User: How does a nanobody grip a mostly helical surface where glutamates crowd around a few small hydrophobic patches? The target is a fungal acyl carrier protein from Agaricomycetes.

Target sequence: MSLFRFAARTSALSRAAWSVRSVPRAFVPRAGYASSSGLSKDSIQTRIFDVLKGYEKIDPTKVLTPTASFAKDLGLDSLDAVEVVMAVEEEFSIEIPDAEADAIQSVDQAVDYIAKTPEAH

Starting nanobody: QVQLVESGGGLVQAGGSLRLSCAASGSISSIKIMGWYRQAPGKQRELVATIPSSGRRNYADSVKGRFTISRDNAKNTVYLQMNSLKPEDTAVYYCRHFIYIDGTYRFYWGQGTQVTVSS

Backbone model:
């Protein structure tokens, strides 16, 4: 059914009006859902936990949670957070712009950023 | 165990230059980030410059254009070339490295070297 809709609108009409700009449905779902970096969120999270466990202010036996806040849950000050983000940049071989780095304040925020970053590996 | 040892500090007149070195020793798999921090009397410690394994140099605004960080991976050594020194650059300078050893990441501090810039 959907296969002939693109043809149905056809030659004649131009609705410049409303139009949609639709991409084919089969294309959109796939393009929107692939990880940009090719890394799974689980692997990203594990690697970030390994970076955090080596940080001197963090008890290495502490159970880290996926949503741990750097300041509230881990007790890190602003310089510590800068260092953690630098370590994350190095672990995934990326550069995070200063404005975006400043916005990363928790584990899940770092995971989400890395997952959306195509050059991360 | 890892040791970071700074050298090259001293007394210099304003407008002068110094070159700091920090050599890392011990059982090190790789040094991921090399960096310099400083602490002036009565002030908080601040980041001065970093150089990650990519080699991209990053600087605090207060030192851009005057200081240059470089690294020698074969010697596990970082350098800070400090030119056009000002009295405001007077501080203890520390190296701080992000180091990978046997599956573990850690940051390490050096002991610090004093830089004094007289007017």
């Amino acid at each position: 059914m959907s296969l002939f809709r693109f043809a149905a609108r056809t030659s004649a009409l131009s609705r410049a009006a409303w139009s949609v700009r639709s991409v084919p449905r089969a294309f959109v779902p796939r393009a929107g859902y692939a990880s940009s970096s090719g890394l799974s969120k689980d692997s990203i999270q594990t690697r970030i936990f390994d970076v955090l466990k080596g940080y001197e202010k963090i008890d290495p036996t502490k159970v880290l949670t996926p949503t741990a806040s750097f300041a509230k849950d881990l007790g890190l000050d602003s310089l510590d957070a800068v260092e953690v983000v630098m370590a994350v940049e190095e672990e995934f071989s990326i550069e995070i712009p200063d404005a975006e780095a400043d916005a990363i304040q928790s584990v899940d925020q770092a995971v989400d950023y890395i997952a959306k970053t195509p050059e991360a590996h | 165990q890892v040791q970071l040892v700074e050298s090259g500090g001293g007394l210099v007149q304003a407008g002068g230059s110094l070159r700091l070195s920090c050599a890392a020793s011990g059982s090190i798999s790789s040094i991921k980030i090399m960096g310099w921090y400083r602490q002036a009397p009565g002030k908080q410690r601040e980041l001065v410059a970093t150089i990650p394994s990519s080699g991209r140099r990053n600087y605090a605004d207060s030192v851009k254009g005057r200081f240059t960080i470089s690294r020698d991976n074969a010697k596990n050594t970082v350098y800070l070339q400090m030119n056009s020194l000002k009295p405001e650059d007077t501080a203890v300078y520390y190296c701080r490295h992000f180091i990978y050893i046997d599956g573990t990441y850690r940051f390490y501090w050096g002991q610090g070297t004093q830089v004094t810039v007289s007017s």

Advisor: It has to cover those patches without burying carboxylates that have no partner. The structures and the shifts in binding all come from computation, not experiment. Numbering runs sequentially along each chain, not by an antibody scheme.

At the start, the binder's CDR1 and CDR2 lie against target Met86, Glu90 and Glu95. Its CDR3 covers target Val51, Tyr55 and Ala87 and reaches Glu56, Glu83 and Glu91, while framework Tyr37 meets target Leu79 and Glu83.

User: What does p.Arg57Thr/p.Phe98Val/p.Thr104Arg do to the binder?

Advisor: It is predicted to improve binding and becomes the current lead. CDR2 position 57 and CDR3 position 104 have no stable contact before or after, and Val98 gives up the phenylalanine's packing on target Ala87. The pose shifts, however: binder Tyr37 now packs against target Glu83, Phe107 trades Glu83 for Gly54, and Trp109 hydrogen-bonds to Glu56. That resettling may explain the gain, though no single change can be credited.

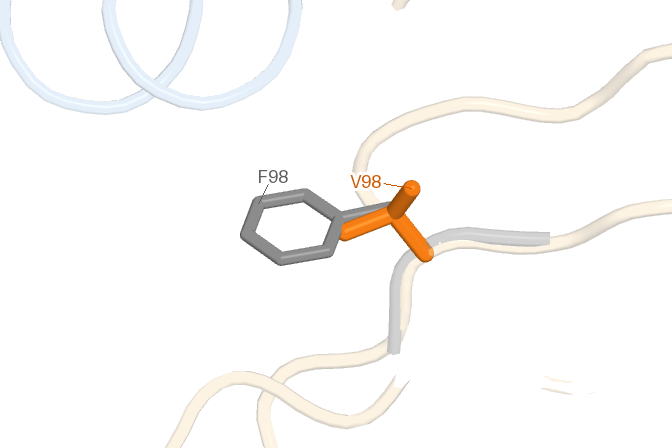
Binder change p.Phe98Val with the old binder overlaid on the new pose, the old side chain gray and the new orange; target residues, blue in these close-ups, are too distant to appear. Dashes in these pictures mark polar contacts in a single prediction; the text counts only contacts that most of the models share.

User: How about p.Thr50Trp/p.Phe107Met?

Advisor: A large predicted loss, with no reliable pose. In the current lead, CDR2 Thr50 rests on target Met86, and CDR3 Phe107 covers target Gly54, Tyr55 and Ala87. Tryptophan may be too bulky, or flexible methionine a poor substitute for a flat ring.

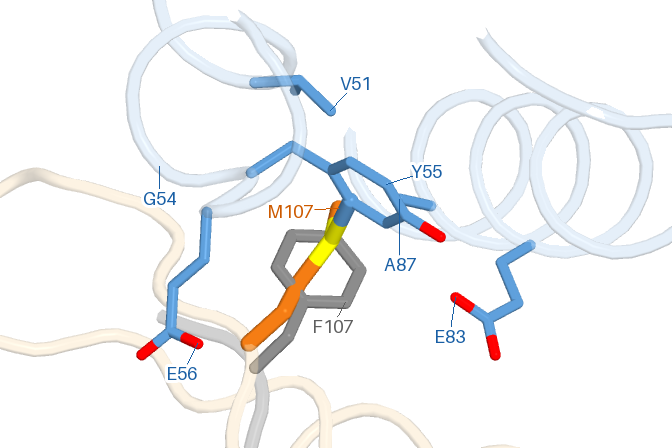
Binder change p.Phe107Met near target Gly54, Tyr55 and Ala87.

User: And p.Pro52Asn/p.Thr57Ile/p.Arg96Tyr?

Advisor: This design is predicted to impair binding greatly. CDR2 Asn52 hydrogen-bonds to target Glu90, which proline only grazed, and Ile57 stays clear. In CDR3, Tyr96 merely packs on target Glu83, where arginine formed salt bridges with Glu56 and Glu83. The pose shifts, bringing binder Arg45 to target Glu83 and Leu47 to Leu79, but Trp109 loses its hydrogen bond. The new contacts apparently cannot make up for the missing charge.

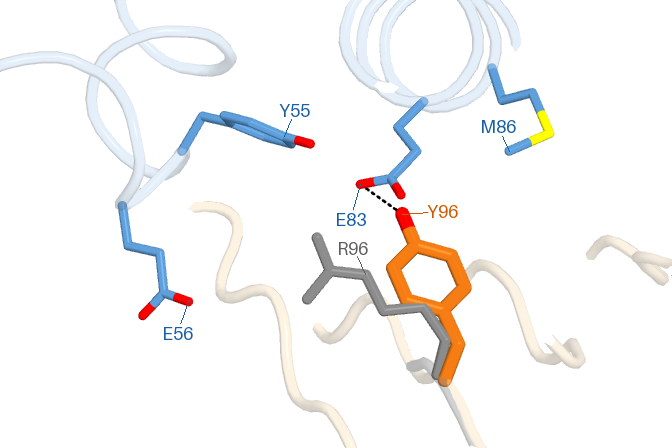
Binder change p.Arg96Tyr beside target Glu56 and Glu83.

User: What happens with p.Lys32Asn/p.Ile33Asp/p.Pro52Asn?

Advisor: The predicted loss is severe, and the binder cannot be placed with confidence. CDR1 Lys32 and Ile33 both lie against target Glu90 in the current lead, with Ile33 also on Met86. Removing a positive charge and putting a carboxylate where a hydrophobic residue sat probably repels this acidic helix.

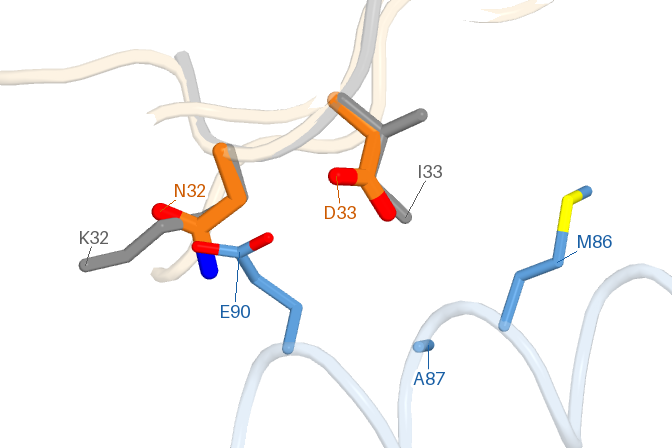
Binder changes p.Lys32Asn/p.Ile33Asp overlaid near target Met86, Ala87 and Glu90.

User: What of p.Asn58Phe/p.Arg96Lys/p.Phe107Ile?

Advisor: It is predicted to impair binding sharply, leaving no dependable pose. CDR2 Asn58 has no lasting contact to lose, so suspicion falls on the other changes. Lysine keeps the charge but may not span target Glu56 and Glu83 as arginine's broad guanidinium does, and branched isoleucine may fit badly over target Gly54.

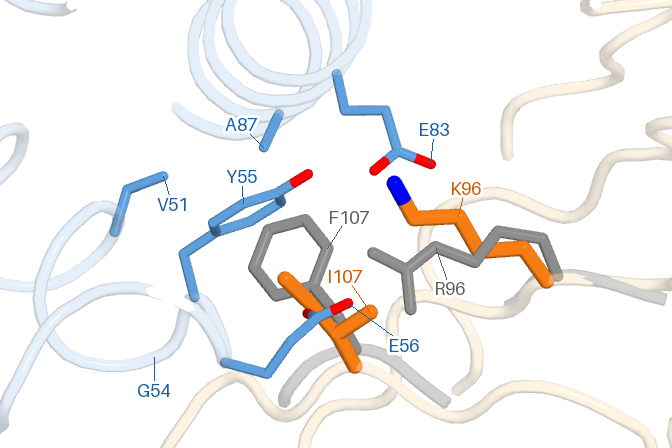
Binder changes p.Arg96Lys/p.Phe107Ile overlaid near target Gly54, Tyr55, Glu56 and Glu83.

User: How does p.Ile33Leu/p.Ser53Asn fare?

Advisor: It gives a predicted loss. In a shifted pose, binder Leu33 keeps target Met86 but lacks isoleucine's contact with Glu90. CDR2 Asn53 only brushes that glutamate, to which serine hydrogen-bonded. The short hydroxyl may be better placed than a longer amide.

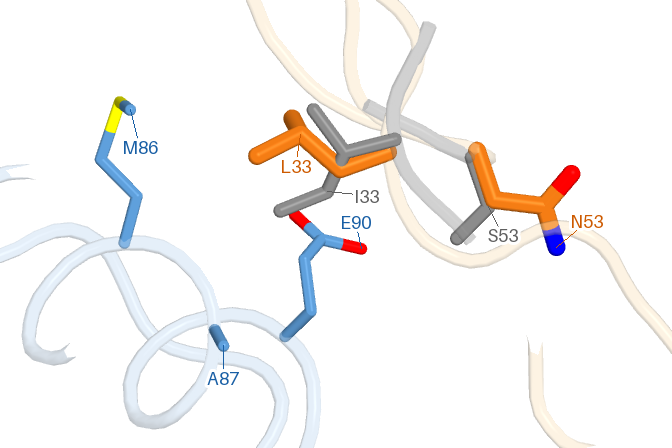
Binder changes p.Ile33Leu/p.Ser53Asn beside target Met86, Ala87 and Glu90.

User: And p.Ser53Asn/p.Arg56Met/p.Tyr105Asn?

Advisor: Here the predicted loss is large, and no trustworthy pose emerges. Besides Ser53, the binder gives up CDR2 Arg56, which forms a salt bridge with target Glu95, and CDR3 Tyr105, which packs on target Val51 and hydrogen-bonds to Glu91. Methionine has no charge and asparagine little reach, so several glutamates probably lose their partners together.

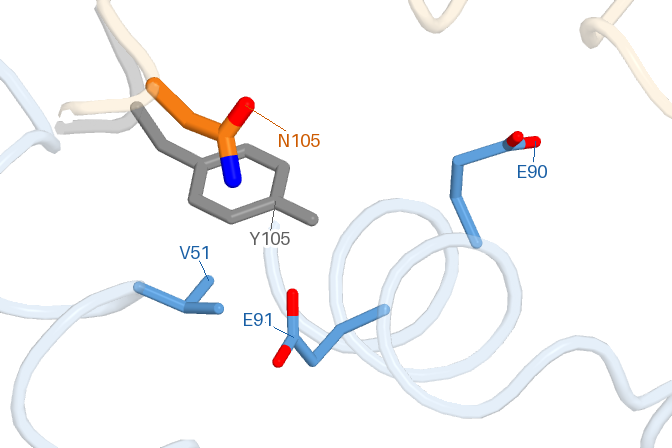
Binder change p.Tyr105Asn overlaid near target Val51, Glu90 and Glu91.

User: What does p.Ile33Leu/p.Pro52Tyr bring?

Advisor: A predicted gain, and this design becomes the current lead. Where proline scarcely reached target Glu90, binder Tyr52 lies along Glu89 and hydrogen-bonds to it. Binder Leu33 keeps target Met86 and Glu90 and adds Ala87. Since the same leucine featured in an earlier predicted loss, its value may depend on its neighbors.

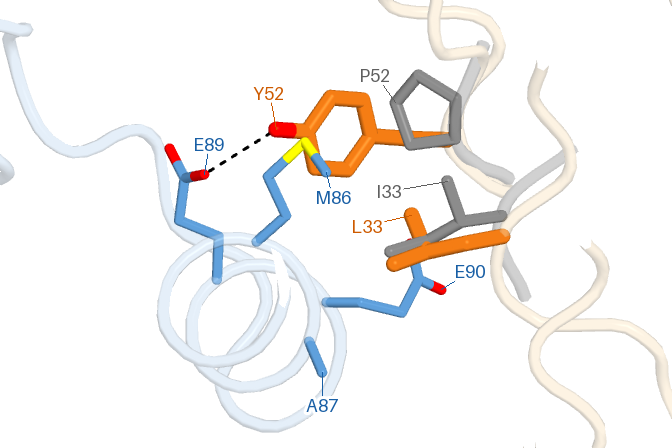
Binder changes p.Ile33Leu/p.Pro52Tyr beside target Met86, Ala87, Glu89 and Glu90.

User: How about p.Tyr52Val/p.Arg96Tyr/p.Phe107Ile?

Advisor: This is predicted to impair binding heavily, with the pose left uncertain. Valine cannot supply Tyr52's hydrogen bond to target Glu89, tyrosine cannot form Arg96's salt bridges, and isoleucine lacks the ring that covers target Gly54 and Tyr55. Any of these could contribute.

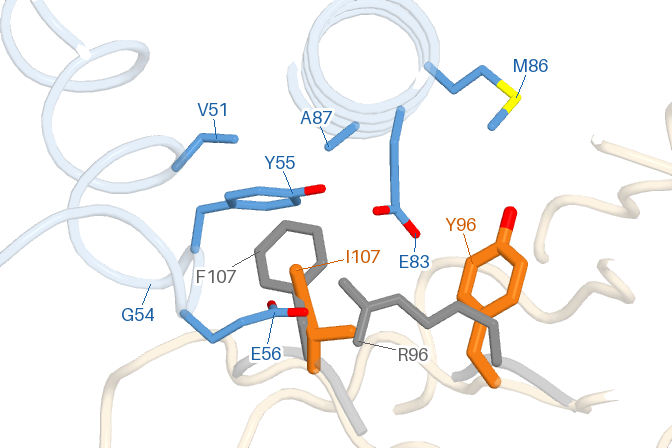
Binder changes p.Arg96Tyr/p.Phe107Ile overlaid near target Gly54, Tyr55, Glu56 and Glu83.

User: What comes of p.Leu33Ile/p.Tyr52Pro/p.Arg104Thr?

Advisor: Restoring these starting residues is predicted to impair binding. Binder Ile33 misses target Ala87, and Pro52 lets go of Glu89. As the pose shifts, binder Leu47 leaves target Met86, and Arg56 loses a salt bridge to Glu89 that the current lead has. Arg104 only skims target Lys53 and threonine makes no stable contact, so the other reversals look more important.

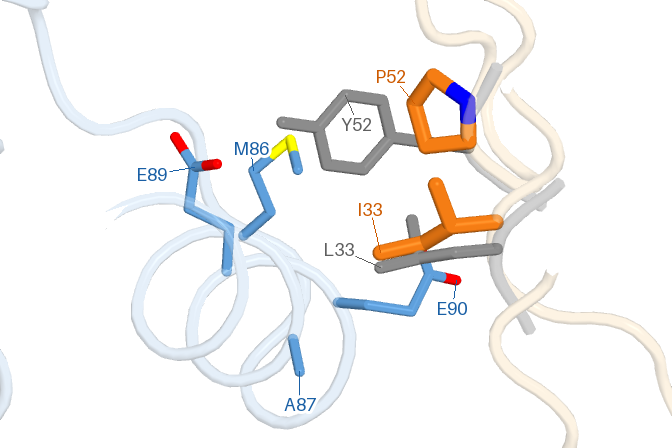
Binder changes p.Leu33Ile/p.Tyr52Pro beside target Met86, Ala87, Glu89 and Glu90.

User: And p.Leu33Phe/p.Ser53Asp/p.Arg96Ser?

Advisor: The result is a steep predicted loss, without a credible pose. Aspartate replaces a hydrogen-bond donor to target Glu90 with a like charge, and serine removes the counter-charge for target Glu56 and Glu83. Phenylalanine may also crowd the spot leucine fills by target Met86 and Ala87.

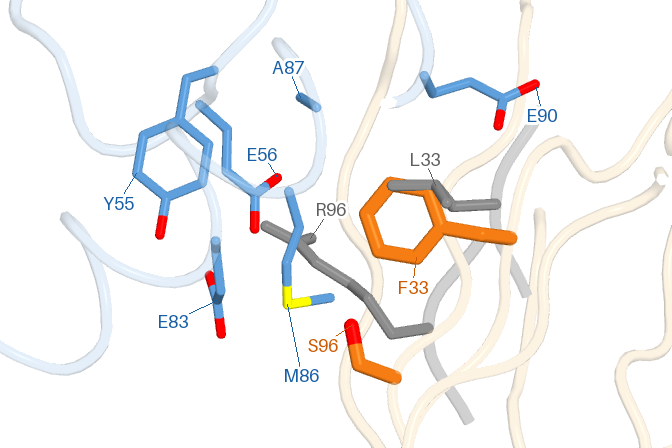
Binder changes p.Leu33Phe/p.Arg96Ser near target Glu56, Glu83, Met86 and Ala87.

User: What about p.Leu33Met/p.Ser53Trp/p.Arg96Asn?

Advisor: It is predicted to impair binding badly, and the binder adopts a different pose. Its Met33 touches target Val82 and Met86, leaving Ala87 and Glu90, while Trp53 and Asn96 find no lasting partner. The former bonds to target Glu90, Glu56 and Glu83 probably helped fix the orientation.

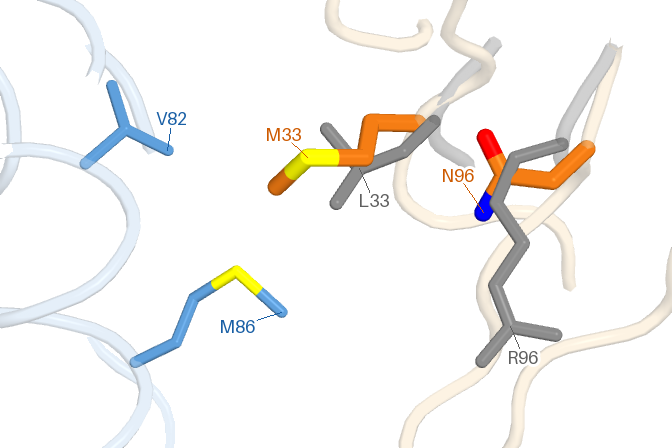
Binder changes p.Leu33Met/p.Arg96Asn near target Val82 and Met86, with the old binder overlaid on the new pose.

User: How does p.Arg56Lys/p.Arg96Lys/p.Tyr105Phe compare?

Advisor: It shows a large predicted loss, and no pose is convincing. The charges and the ring survive, but phenylalanine lacks the hydroxyl for target Glu91. Each lysine also replaces an arginine that spans neighboring carboxylates: target Glu89 and Glu95 for binder Arg56, Glu56 and Glu83 for Arg96. Hydrogen-bond geometry seems to matter alongside charge.

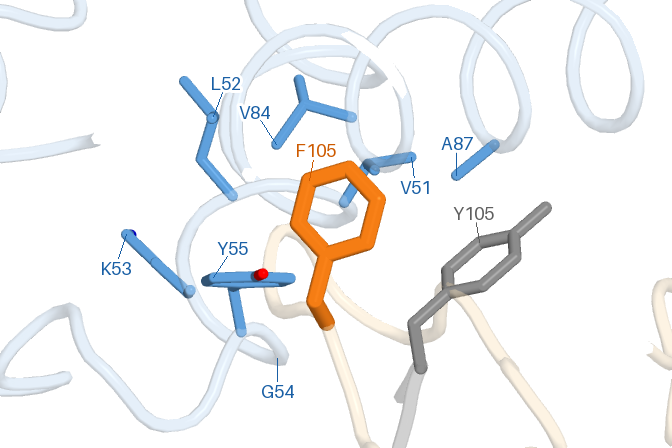
Binder change p.Tyr105Phe overlaid near target Val51, Gly54 and Tyr55.

User: What does p.Tyr52Met/p.Arg56Lys/p.Arg104Leu do?

Advisor: It is predicted to impair binding. Binder Met52 packs on target Glu89 and Glu90 without tyrosine's hydrogen bond, and Lys56 keeps the salt bridge to Glu89 but only packs on Glu95. Leu104 just grazes target Asp50. Binder Leu33 also slips off target Ala87 and Glu90, and Leu47 off Met86, suggesting that the polar contacts support the nearby packing.

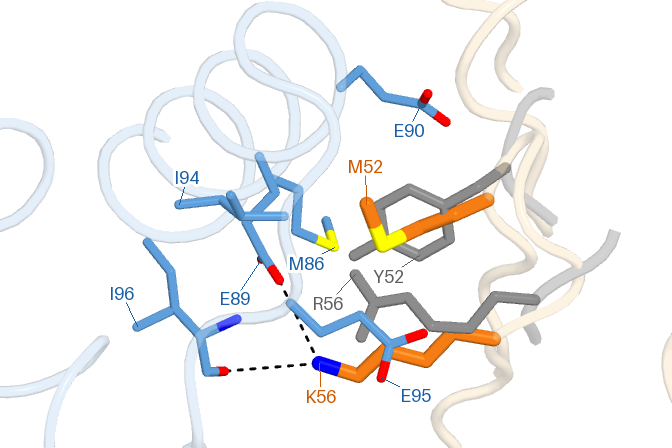
Binder changes p.Tyr52Met/p.Arg56Lys beside target Glu89, Glu90 and Glu95.

User: And p.Asn58Tyr/p.Ile99Thr/p.Arg106Ser?

Advisor: This design is predicted to improve binding and takes over as the current lead. CDR2 Tyr58 lightly touches target Asp98, where asparagine had no stable contact. In CDR3, position 99 stays off the target, and Ser106 skims target Gly54 as arginine did. Such faint contacts do not explain the gain.

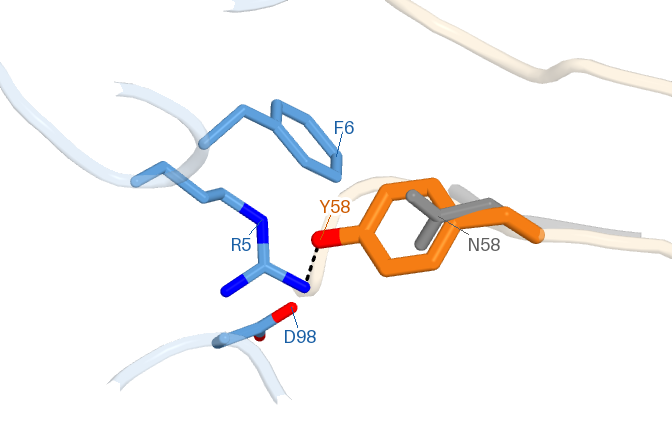
Binder change p.Asn58Tyr near target Arg5, Phe6 and Asp98.

User: What happens with p.Tyr105Trp/p.Ser106Asn/p.Phe107Ser?

Advisor: A major predicted loss, with no well-defined pose. Serine cannot cover target Gly54, Tyr55 and Ala87 as Phe107 does, and tryptophan may not reproduce Tyr105's fit against target Val51 and Glu91. Binder position 106 has little contact to lose.

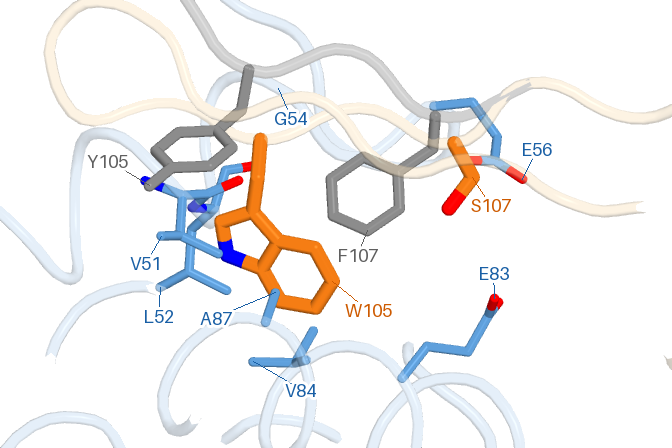
Binder changes p.Tyr105Trp/p.Phe107Ser overlaid near target Val51, Gly54 and Ala87.

User: Which design stands best overall?

Advisor: The one carrying p.Ile33Leu/p.Pro52Tyr/p.Arg57Thr/p.Asn58Tyr/p.Phe98Val/p.Ile99Thr/p.Thr104Arg/p.Arg106Ser. It shows a large predicted gain over the start, with a confidently modelled interface.

Final nanobody: QVQLVESGGGLVQAGGSLRLSCAASGSISSIKLMGWYRQAPGKQRELVATIYSSGRTYYADSVKGRFTISRDNAKNTVYLQMNSLKPEDTAVYYCRHVTYIDGRYSFYWGQGTQVTVSS

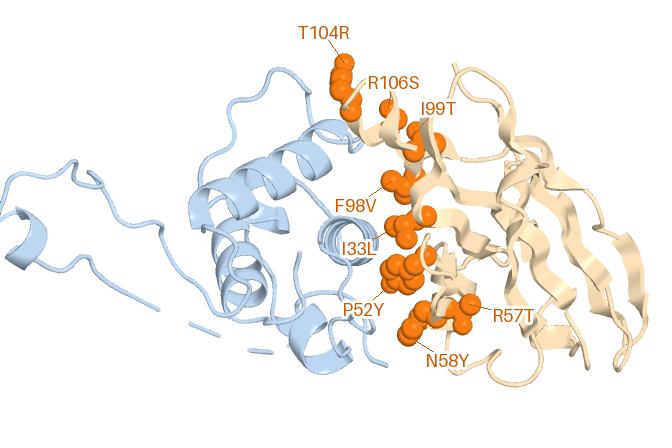
The whole final complex, with the target pale blue, the binder pale orange and side chains that differ from the start as orange spheres.

User: So what does this target want from a binder?

Advisor: The predictions favor well-placed partners for its glutamates, although changes always came in groups, so each position's role is inferred. They favor arginine at binder position 96 for target Glu56 and Glu83, and at 56 for Glu89 and Glu95. Hydroxyls serve well too: binder Tyr52 for target Glu89, Ser53 for Glu90 and Tyr105 for Glu91. Framework Tyr37 and Trp109, never varied, add hydrogen bonds to target Glu83 and Glu56.

For packing, the predictions favor binder Phe107 over target Gly54, Tyr55 and Ala87, Tyr105 on Val51, Lys32 along Glu90, and modest aliphatic or small side chains around Met86, as Leu33, Leu47 and Thr50 provide. They argue against acidic residues near target Glu90, large rings at binder positions 33, 50 and 53, losing the ring at 107, and replacing Arg56 or Arg96, even with lysine.